Target: Phytanoyl-CoA dioxygenase (bacterial; possibly one domain of the protein), numbered from the first residue shown: MDHLIMKQKTTRQTYLDKGFVCLRKFLDAREIAICQEKIREFIEGLIPQLPRDHVFYEDRETLSTLKQIQQMQDHCPWCDEFMNGKPRALAEELMGKGVVASNMQYFNKPPLAGRPTPPHQDGYYFKLHPPEALTMWLALDEVNEENGCIRYVSGSHRDGLRPHGPTGTLGFSQGVTDFGRPEDLSREEVVHAAPGDLLVHDSMTIHRAEGNTSASRNRRALGFIFYSEDAQEDERAKEDYRREAQRQQEGKI
Binder: the starting nanobody, also numbered straight along the chain: QVKLEESGGGLVQAGGSLRLSCAASGSIFGISDMGWFRQAPGKEREFVADISLIRGSTYYADSVKGRFTIYRDNYKNTVYLQMNSLKPEDTAVYYCNAMAMKPFLVYWGQGTQVTVSS

Structure prediction before any mutation:
């Protein structure tokens, strides 16, 4: 009891308790500078070679409207090596077992245009059994409430899958339809980040973000999805997802 | 917002092969899976094959495993179903399907007829 109160929690203990953890200066100043340069080179040089479903722009004729990239590790040896270095080692530490590197992503919320991210659980989308996965989020910019930082509901990863559906926000994502319980709000933690900080959350942790309301600051990040060596794609869950999507489309008639 | 166009169906003798194509157009970002379903006369639409565009993994119905191969062109918005060793039981209308996470939608093609004669 008392000596446990005096002991600092390990990174893994915090992750298991809260369903997320923040690692400050996961990349030091030199490492983050190299990373930012490599991502710039990727964006400027490799995008024409990517599958069209791996890149999203608001306006494909305007490079500055780049919003997302998927599967970067498949197209860039540096990205593959990077994901399989410190991020993979951390994922194995946090999960206590081997992992599969599933997806390296790029995200951008541009000034004034970045929309809010509704509350959701990544596991709703991953369709895994068991639902043992995590998402890492590496800040490339300074991140706070003004430009769309992440909010996590501490401990929510233990409560199972919440119902997901349209949240009144057209076209962006499905969200937790019953979000807003007193415990959701009382356990919510706002997480700021500096370039090189890493946020990691369990696939079942409820999280959301505000939009980017800053006049001039981007909110760029890299995503890394790992799932445990024991996780299998859940075909029944995929079929349920497909049926529910069909039902909601027909219900709009 | 996403349109799926199938092609490659037709009449083939048992033991033969066909390759179906499904071209996706429109706002295709966010599609997580593409696949094929089929519907024989008087029967429910049934799963045939799926490919994850995120992970690259493939899945097949037991009835087609080992005979059918689903794959994509990395630089086109097109998914293919190679159907080998065709049987009369494979006769159906084949529908392309796409599953999106953002927005939460599924898309269906209009279907292409495959007829396998004995």
């Amino acid at each position: 009891m008392d000596h446990l109160i005096m002991k600092q929690k390990t990174t893994r203990q915090t992750y298991l308790d809260k369903g997320f953890v923040c690692l400050r200066k996961f990349l030091d100043a030199r490492e983050i500078a190299i990373c930012q340069e490599k991502i710039r080179e990727f964006i400027e040089g490799l995008i024409p070679q990517l599958p069209r479903d791996h890149v999203f722009y608001e306006d494909r004729e305007t490079l500055s409207t780049l919003k997302q990239i998927q599967q970067m590790q498949d197209h860039c040896p540096w990205c593959d090596e990077f994901m399989n270095g410190k991020p993979r080692a951390l994922a194995e530490e946090l999960m206590g077992k081997g992992v599969v590197a599933s997806n390296m992503q790029y995200f951008n919320k541009p000034p004034l245009a970045g929309r809010p991210t509704p509350p959701h659980q990544d596991g709703y989308y991953f369709k895994l059994h068991p639902p043992e996965a995590l998402t890492m989020w590496l800040a490339l910019d300074e991140v706070n409430e003004e430009n769309g930082c992440i909010r996590y509901v501490s401990g929510s990863h233990r409560d199972g899958l919440r119902p997901h559906g349209p949240t009144g926000t057209l076209g962006f994502s499905q969200g937790v339809t019953d979000f807003g319980r007193p415990e959701d709000l009382s356990r919510e933690e706002v997480v700021h980040a500096a370039p090189g900080d890493l946020l990691v959350h369990d696939s079942m942790t409820i999280h959301r973000a505000e939009g980017n309301t800053s006049a001039s600051r981007n909110r760029r990040a890299l995503g890394f999805i790992f799932y445990s060596e024991d996780a299998q794609e859940d075909e029944r869950a995929k079929e349920d997802y497909r049926r529910e999507a069909q039902r909601q489309q027909e219900g709009k008639i | 917002q996403v349109k799926l166009e199938e092609s490659g169906g037709g009449l083939v003798q048992a033991g033969g092969s066909l390759r179906l194509s499904c071209a996706a157009s429109g706002s295709i970002f966010g599609i997580s899976d593409m696949g094929w379903f089929r519907q024989a006369p008087g029967k429910e639409r049934e799963f045939v094959a799926d490919i994850s565009l995120i992970r690259g993994s493939t899945y097949y119905a037991d009835s087609v495993k080992g005979r059918f191969t689903i794959y994509r062109d990395n630089y086109k918005n097109t998914v293919y179903l190679q159907m080998n060793s065709l049987k009369p039981e494979d006769t159906a209308v084949y529908y392309c399907n796409a599953m999106a996470m953002k927005p939460f939608l599924v898309y269906w093609g209009q279907g292409t007829q495959v007829t396998v004669s004995s």
The structures and the changes in binding discussed here are all judged by computer prediction; none was measured at the bench.

Q: The first variant carries p.Phe104Leu. In the parent, here the starting design, the binder's Phe104 sits in CDR3 and packs against Gln174, Tyr241, Glu244, Ala245 and Gln248 of the target, mostly along one helix. How does the variant rank?

A: It ranks worse, so Phe104 stays. The model does not place Leu104 reliably, so its new contacts cannot be read. A likely reason is that leucine is smaller and has no aromatic ring to spread over this broad patch.

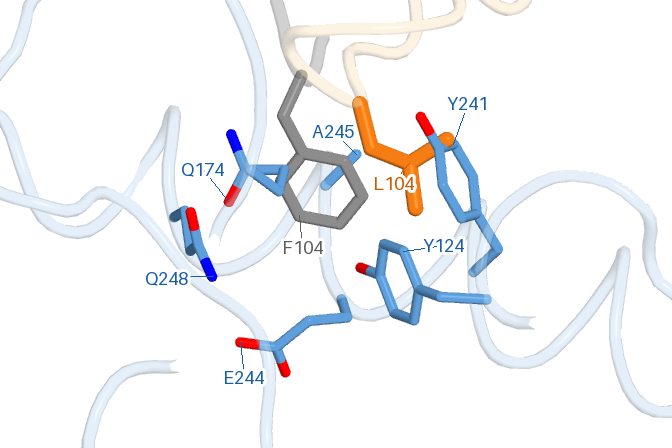
p.Phe104Leu laid onto the parent's pose, old side chain gray, new one orange and target residues blue, including Gln174, Tyr241, Ala245 and Gln248. The close-ups each come from a single predicted structure, whose polar contacts are dashed; the text goes by what most predictions agree on, which may be fewer bonds.

Q: Next comes p.Ile28Lys + p.Phe29Val + p.Tyr59Lys + p.Ala100Trp. In the parent, Ile28 (CDR1) packs on the target's Arg52 and Asp53, and its neighbor Phe29 on Val55, Phe56 and Gln68. Tyr59 (CDR2) packs on Glu235, while the backbone of Ala100 (CDR3) hydrogen-bonds to Tyr241. What happens?

A: This variant ranks worse, and the parent is unchanged. None of the four new side chains has a trustworthy position. Losing the ring of Phe29 may matter, since valine covers less of the target's strand, but with four mutations made together none can be singled out.

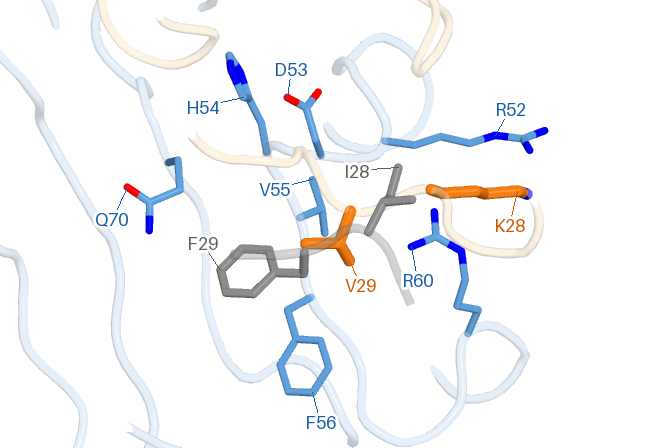
p.Ile28Lys and p.Phe29Val laid onto the parent's pose, with target residues including Arg52, Asp53, Val55 and Phe56.

Q: Consider p.Ile28Asn + p.Ser57Thr + p.Lys102Asn + p.Phe104Val. The binder's Ile28 touches Arg52 and Asp53, Ser57 (CDR2) hydrogen-bonds to Glu233, Lys102 (CDR3) packs on Ser173, and Phe104 covers Gln174, Tyr241, Glu244, Ala245 and Gln248. Does the combination help?

A: It ranks worse, and the starting design remains the parent. Again the new contacts are too uncertain to describe. Valine at 104 is smaller than phenylalanine and not aromatic, which may contribute, but the other three mutations cannot be cleared or blamed.

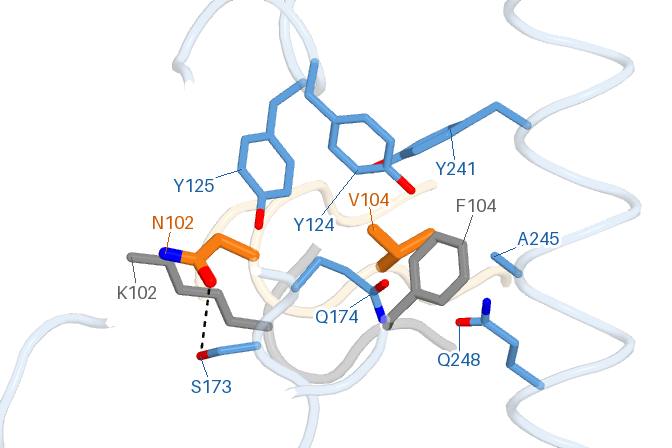
p.Lys102Asn and p.Phe104Val, with target residues including Tyr125, Ser173, Gln174 and Tyr241.

Q: Now a single mutation, p.Pro103Glu. Pro103 lies in CDR3 and makes no steady contact with the target. What does a glutamate do there?

A: The variant ranks far better and becomes the parent. The side chain of Glu103 hydrogen-bonds to the backbone of the target's Gly171 and packs on Leu170, while its own backbone hydrogen-bonds to Ser173. Next door, Lys102 gains a backbone hydrogen bond with Ser173. Elsewhere Phe29 reaches His54 and Met101 reaches Lys238, while Met99 and Ala100 lose their contacts with Tyr241. The likely reason is polarity: glutamate's side chain can hydrogen-bond to this loop, and proline's cannot.

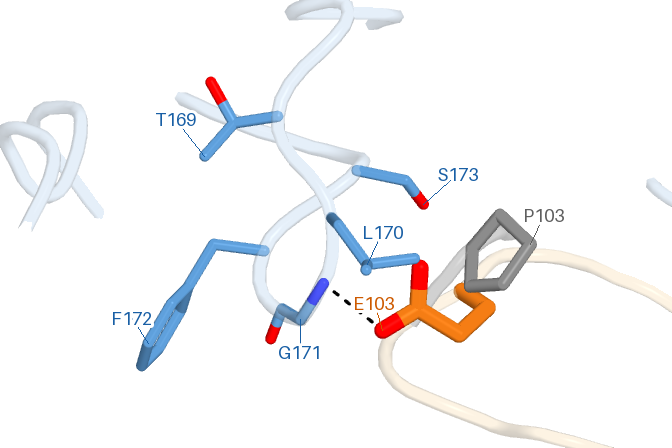
p.Pro103Glu, with the target loop residues Leu170, Gly171, Phe172 and Ser173.

Q: With Glu103 in place, p.Val106Ser is tried. Val106, late in CDR3, packs on the target's Arg242, Ala245 and Gln246, and its backbone hydrogen-bonds to Gln249. How does serine compare?

A: It ranks far worse, and valine is kept. Ser106 holds on to the backbone hydrogen bond with Gln249 but loses all the side-chain packing. Met99 picks up Tyr241, while Met101 lets go of Lys238. Serine is smaller and more polar than valine, which probably leaves this stretch of helix poorly covered.

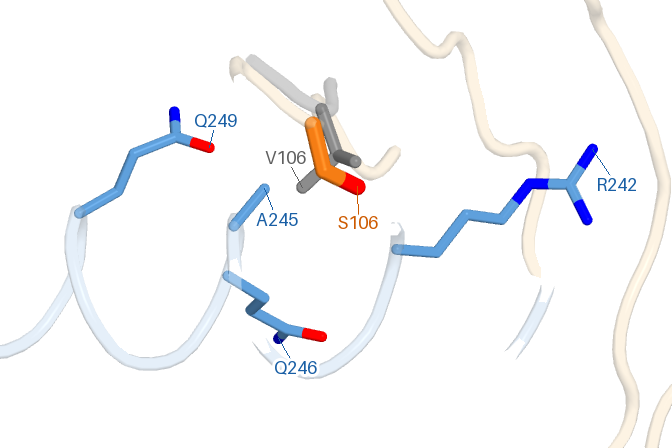
p.Val106Ser, with target residues Arg242, Ala245, Gln246 and Gln249.

Q: p.Asn97Asp puts a negative charge at the start of CDR3, where the parent's Asn97 hydrogen-bonds to the target's Arg242. Does the charge pay off?

A: No, the variant ranks worse, and Asn97 stays. Asp97 does form a salt bridge with Arg242 and packs on it, while Val106 loses its contact with Gln246. On paper the new pairing looks stronger, so the contacts do not explain the result.

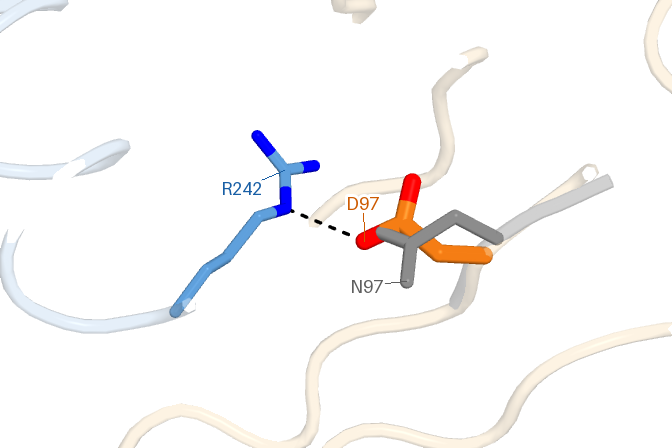
p.Asn97Asp, with the target's Arg242.

Q: p.Ser57Asn changes a CDR2 residue whose parent form hydrogen-bonds to Glu233, in a loop of the target. What follows?

A: The variant ranks level with the parent, which is left as it was. Asn57 only grazes Glu233 and the hydrogen bond is gone. That contact seems to add little to the predicted interface.

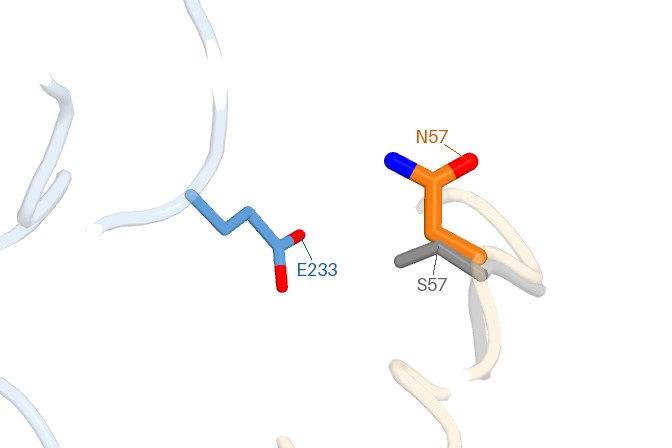
p.Ser57Asn, with the target's Glu233.

Q: In p.Met101Ile, the old residue sits in the middle of CDR3. Met101 packs on Tyr125, Lys127, Lys238 and Tyr241 of the target, and its backbone hydrogen-bonds to Tyr241. What does isoleucine change?

A: The variant ranks better and is the new parent, carrying Glu103 and Ile101. Ile101 keeps both tyrosines and the backbone hydrogen bond but drops the two lysines. Meanwhile the binder's Arg55, in CDR2, gains a side-chain hydrogen bond to the backbone of Phe126 and packs on Leu128, though it also comes near the like-charged Lys238. The new contacts of Arg55 may account for some of the gain; those of residue 101 do not explain it.

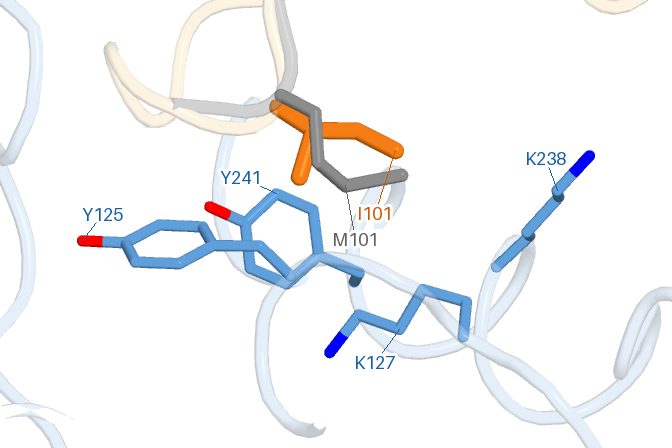
p.Met101Ile, with target residues Tyr125, Lys127, Lys238 and Tyr241.

Q: p.Ile28Thr returns to CDR1, where the parent's Ile28 packs on the target's Arg52 and Asp53. Does a smaller, more polar residue matter?

A: Hardly: the two rank about equal, and Ile28 is retained. Thr28 still packs on Asp53 but leaves Arg52. The side chain here probably carries little of the predicted binding.

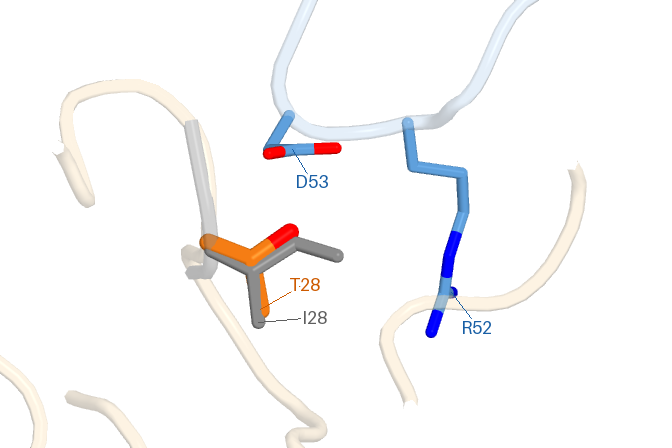
p.Ile28Thr, with target residues Arg52 and Asp53.

Q: p.Arg55Lys keeps the positive charge in CDR2. The parent's Arg55 forms a salt bridge with Glu233, hydrogen-bonds through its side chain to the backbone of Phe126, and packs on Leu128, Tyr227 and Glu233 of the target, with Lys238 close by. Is charge alone enough?

A: It seems not, as the variant ranks worse and Arg55 stays. Lys55 keeps Glu233 and Tyr227 but loses Phe126 and Leu128. Around it, Phe29 gains Gln70 and Ile101 gains Lys127, Asp33 comes near the like-charged Glu233, and Ser57 no longer packs on that residue. Lysine has the same charge but a smaller polar end, which may be why it cannot hold all of arginine's partners.

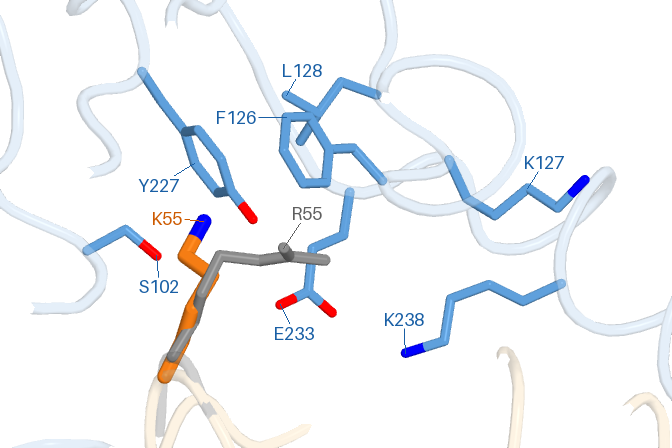
p.Arg55Lys, with target residues including Phe126, Leu128, Tyr227 and Glu233.

Q: Four mutations arrive together in p.Phe29Tyr + p.Ile31His + p.Ile101Leu + p.Leu105Ile. In the parent, Phe29 packs on the target's Asp53, His54, Val55, Phe56 and Gln68, and Ile31 (CDR1) skims Asp53. In CDR3, Ile101 packs on Tyr125 and Tyr241, with a backbone hydrogen bond to Tyr241, and Leu105 packs on Gln249. Where does this variant land?

A: It ranks far worse, and the parent stands. Tyr29 touches only Phe56 and Leu170, His31 has no steady partner, Leu101 keeps Tyr241 but loses Tyr125, and Ile105 merely brushes Ala245 and Gln249. Ile54 gains packing on Gln71, but Ile28 loses Asp53, and Arg55 loses Phe126 and Leu128. Tyrosine's added polar group may suit the Phe29 site poorly, though the set cannot be untangled.

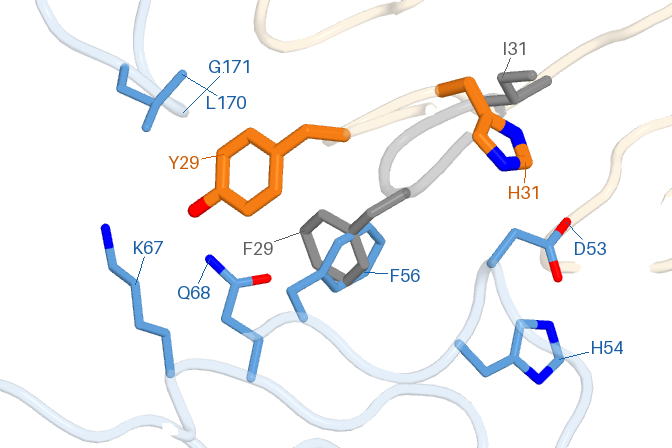
p.Phe29Tyr and p.Ile31His, with target residues including Asp53, His54, Phe56 and Leu170.

Q: What if CDR1 takes a proline, p.Ile28Pro, in place of the isoleucine that packs on the target's Arg52 and Asp53?

A: Little changes. The variant ranks on a par with the parent, which keeps Ile28. Pro28 still packs on Arg52 but not on Asp53, so losing that one contact appears to cost little.

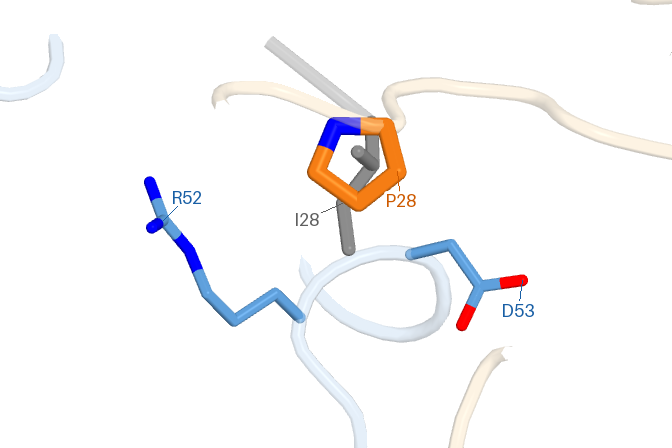
p.Ile28Pro, with target residues Arg52 and Asp53.

Q: And p.Ile28Glu, which sets a negative charge at the same spot, beside Arg52 and Asp53 of the target?

A: It too ranks about the same, and the parent is unaltered. Glu28 leaves both residues and just grazes Phe56. Nearby, Phe29 swaps Val55 and Phe56 for Leu170, and the binder's Asn77 hydrogen-bonds to Asp53. Glutamate faces one opposite and one like charge here, and the two effects may roughly cancel.

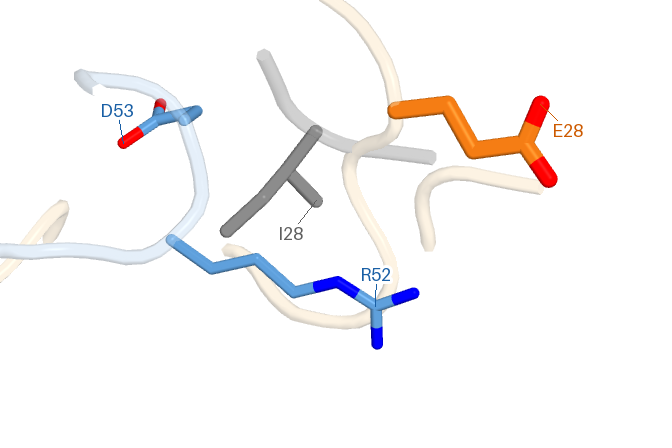
p.Ile28Glu, with target residues Arg52 and Asp53.

Q: The next variant is p.Ile31Tyr + p.Ile54Asn + p.Lys102Gln + p.Phe104Leu. Ile31 skims the target's Asp53, and the backbone of Ile54 (CDR2) hydrogen-bonds to Gln71. Lys102 packs on Tyr125, Gly171 and Phe172 and shares backbone hydrogen bonds with Ser173. Phe104 has its broad helix patch plus a backbone hydrogen bond to Ser173. What is the verdict?

A: The variant ranks far worse, and nothing is carried forward. Its new side chains have no dependable placement. Shrinking Phe104 to leucine already ranks worse by itself in the starting design, so it may contribute here, but the shares of the other three remain unknown.

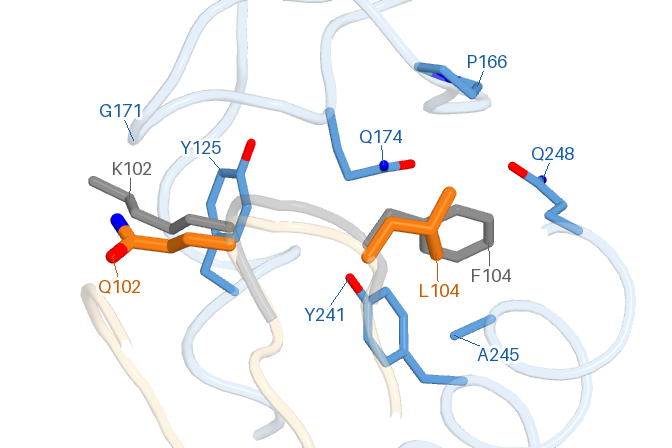
p.Lys102Gln and p.Phe104Leu, with target residues including Tyr125, Gly171, Gln174 and Tyr241.

Q: In p.Phe29Arg + p.Asp33Asn + p.Met99Leu + p.Phe104Trp, the old residues are Phe29, on the target's strand around Val55 and Phe56; Asp33 (CDR1), in a salt bridge with Lys238; Met99 (CDR3), packed on Arg242; and Phe104, on its helix patch. How does this one fare?

A: It ranks far worse, and the parent holds. The new contacts cannot be read with confidence. Asparagine has no charge with which to pair with Lys238, which is one plausible loss, but no single mutation can be held responsible.

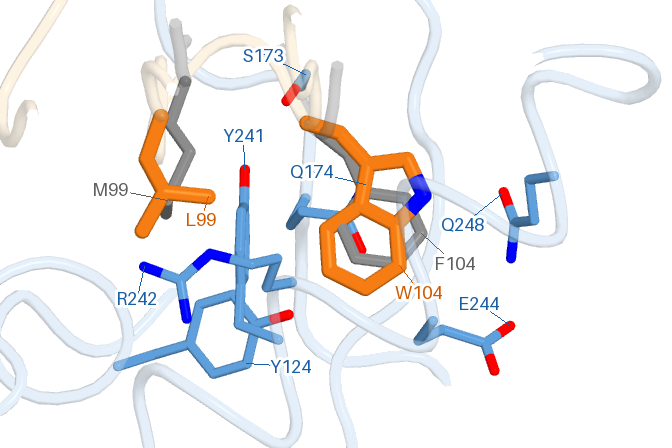
p.Met99Leu and p.Phe104Trp, with target residues including Gln174, Tyr241, Arg242 and Gln248.

Q: Another set of four is p.Leu53Ile + p.Tyr59Asn + p.Met99Leu + p.Leu105Lys. Leu53 (CDR2) skims the target's Asp53, Tyr59 packs on Glu235, Met99 on Arg242, and Leu105 on Gln249. What does the set do?

A: The variant ranks better, and all four mutations join Glu103 and Ile101 in the new parent. Asn59 hydrogen-bonds to Glu235 as well as packing on it, Leu99 stays on Arg242, Ile53 still skims Asp53, and Lys105 only brushes Ala245 and Gln249. Phe29 and Ile54 gain Gln70, and Ile54 also packs on Gln71. Against that, Val106 loses Ala245 and Gln246, while Arg55 moves away from the like-charged Lys238. The hydrogen bond from Asn59 may help, but nothing isolates it from its companions.

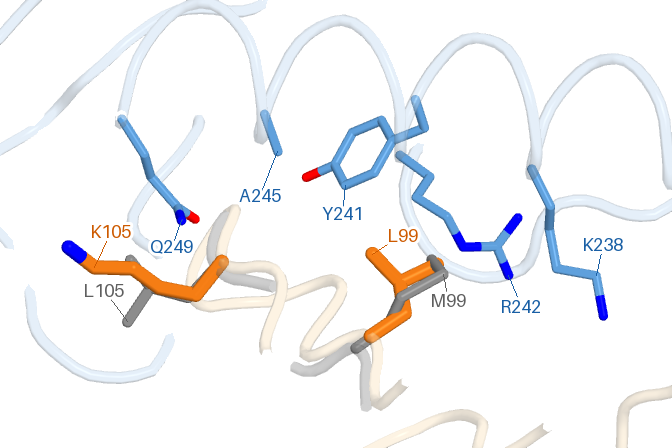
p.Met99Leu and p.Leu105Lys, with target residues including Tyr241, Arg242, Ala245 and Gln249.

Q: p.Asp50Glu lengthens an acidic side chain in CDR2. The parent's Asp50 forms a salt bridge with the target's Arg242 but lies near the like-charged Glu235. Does the extra length count?

A: It makes no real difference in rank, so Asp50 remains. Glu50 pairs with Lys238 as well as Arg242 but stays near Glu235, and Asp33 and Leu99 now pack on Lys238. The charge is the same in both residues, which may be why they rank alike.

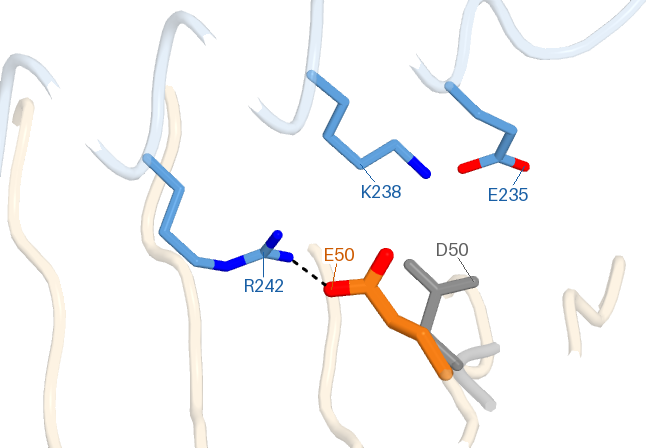
p.Asp50Glu, with target residues Glu235, Lys238 and Arg242.

Q: Which design is the overall best, and how far has it come?

A: It is the parent of that comparison, which carries p.Leu53Ile + p.Tyr59Asn + p.Met99Leu + p.Ile101 in place of Met101 + p.Pro103Glu + p.Leu105Lys. It ranks far better than the starting design, and its interface is predicted with confidence.
Best design: QVKLEESGGGLVQAGGSLRLSCAASGSIFGISDMGWFRQAPGKEREFVADISIIRGSTNYADSVKGRFTIYRDNYKNTVYLQMNSLKPEDTAVYYCNALAIKEFKVYWGQGTQVTVSS

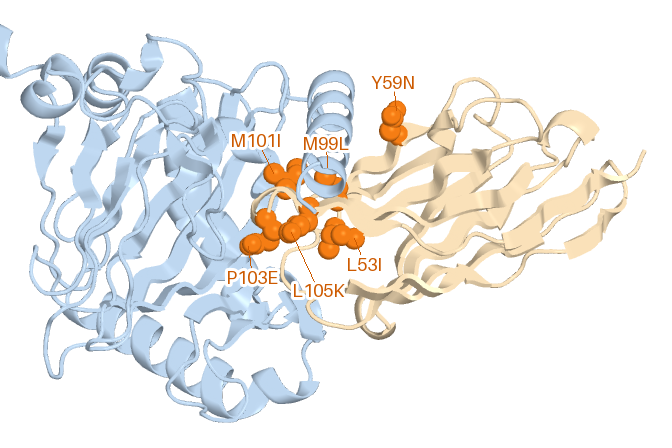
The whole final complex, target pale blue and binder pale orange, with the side chains that differ from the start shown as orange spheres.

Q: What, then, does this target want from a binder?

A: The predictions favor a CDR3 that does most of the work. At 104 they favor phenylalanine, whose ring covers the helix from Tyr241 to Gln248; leucine ranks worse alone, and valine and tryptophan appear only in sets that rank worse. At 106 they favor a nonpolar valine over serine. At 103 a glutamate that can hydrogen-bond to the loop at Gly171 is strongly preferred to proline, and at 101 isoleucine is preferred to methionine. Asn97 is better left neutral, even though it faces Arg242.

In CDR2, arginine at 55 does more than lysine, so reach and hydrogen bonding appear to count as well as charge. An acid at 50 suits Arg242, with aspartate and glutamate ranking alike. In CDR1, Phe29 and the acidic Asp33 look worth keeping, but both were changed only within sets, so that advice is tentative. The same doubt covers Ile53, Asn59, Leu99 and Lys105, which are favored as a group.

Some positions are forgiving: 28 accepts threonine, proline or glutamate, and 57 accepts asparagine, with little change in rank. What to avoid, on these predictions, is shrinking Phe104, putting a small polar residue at 106, or assuming that an added salt bridge must help.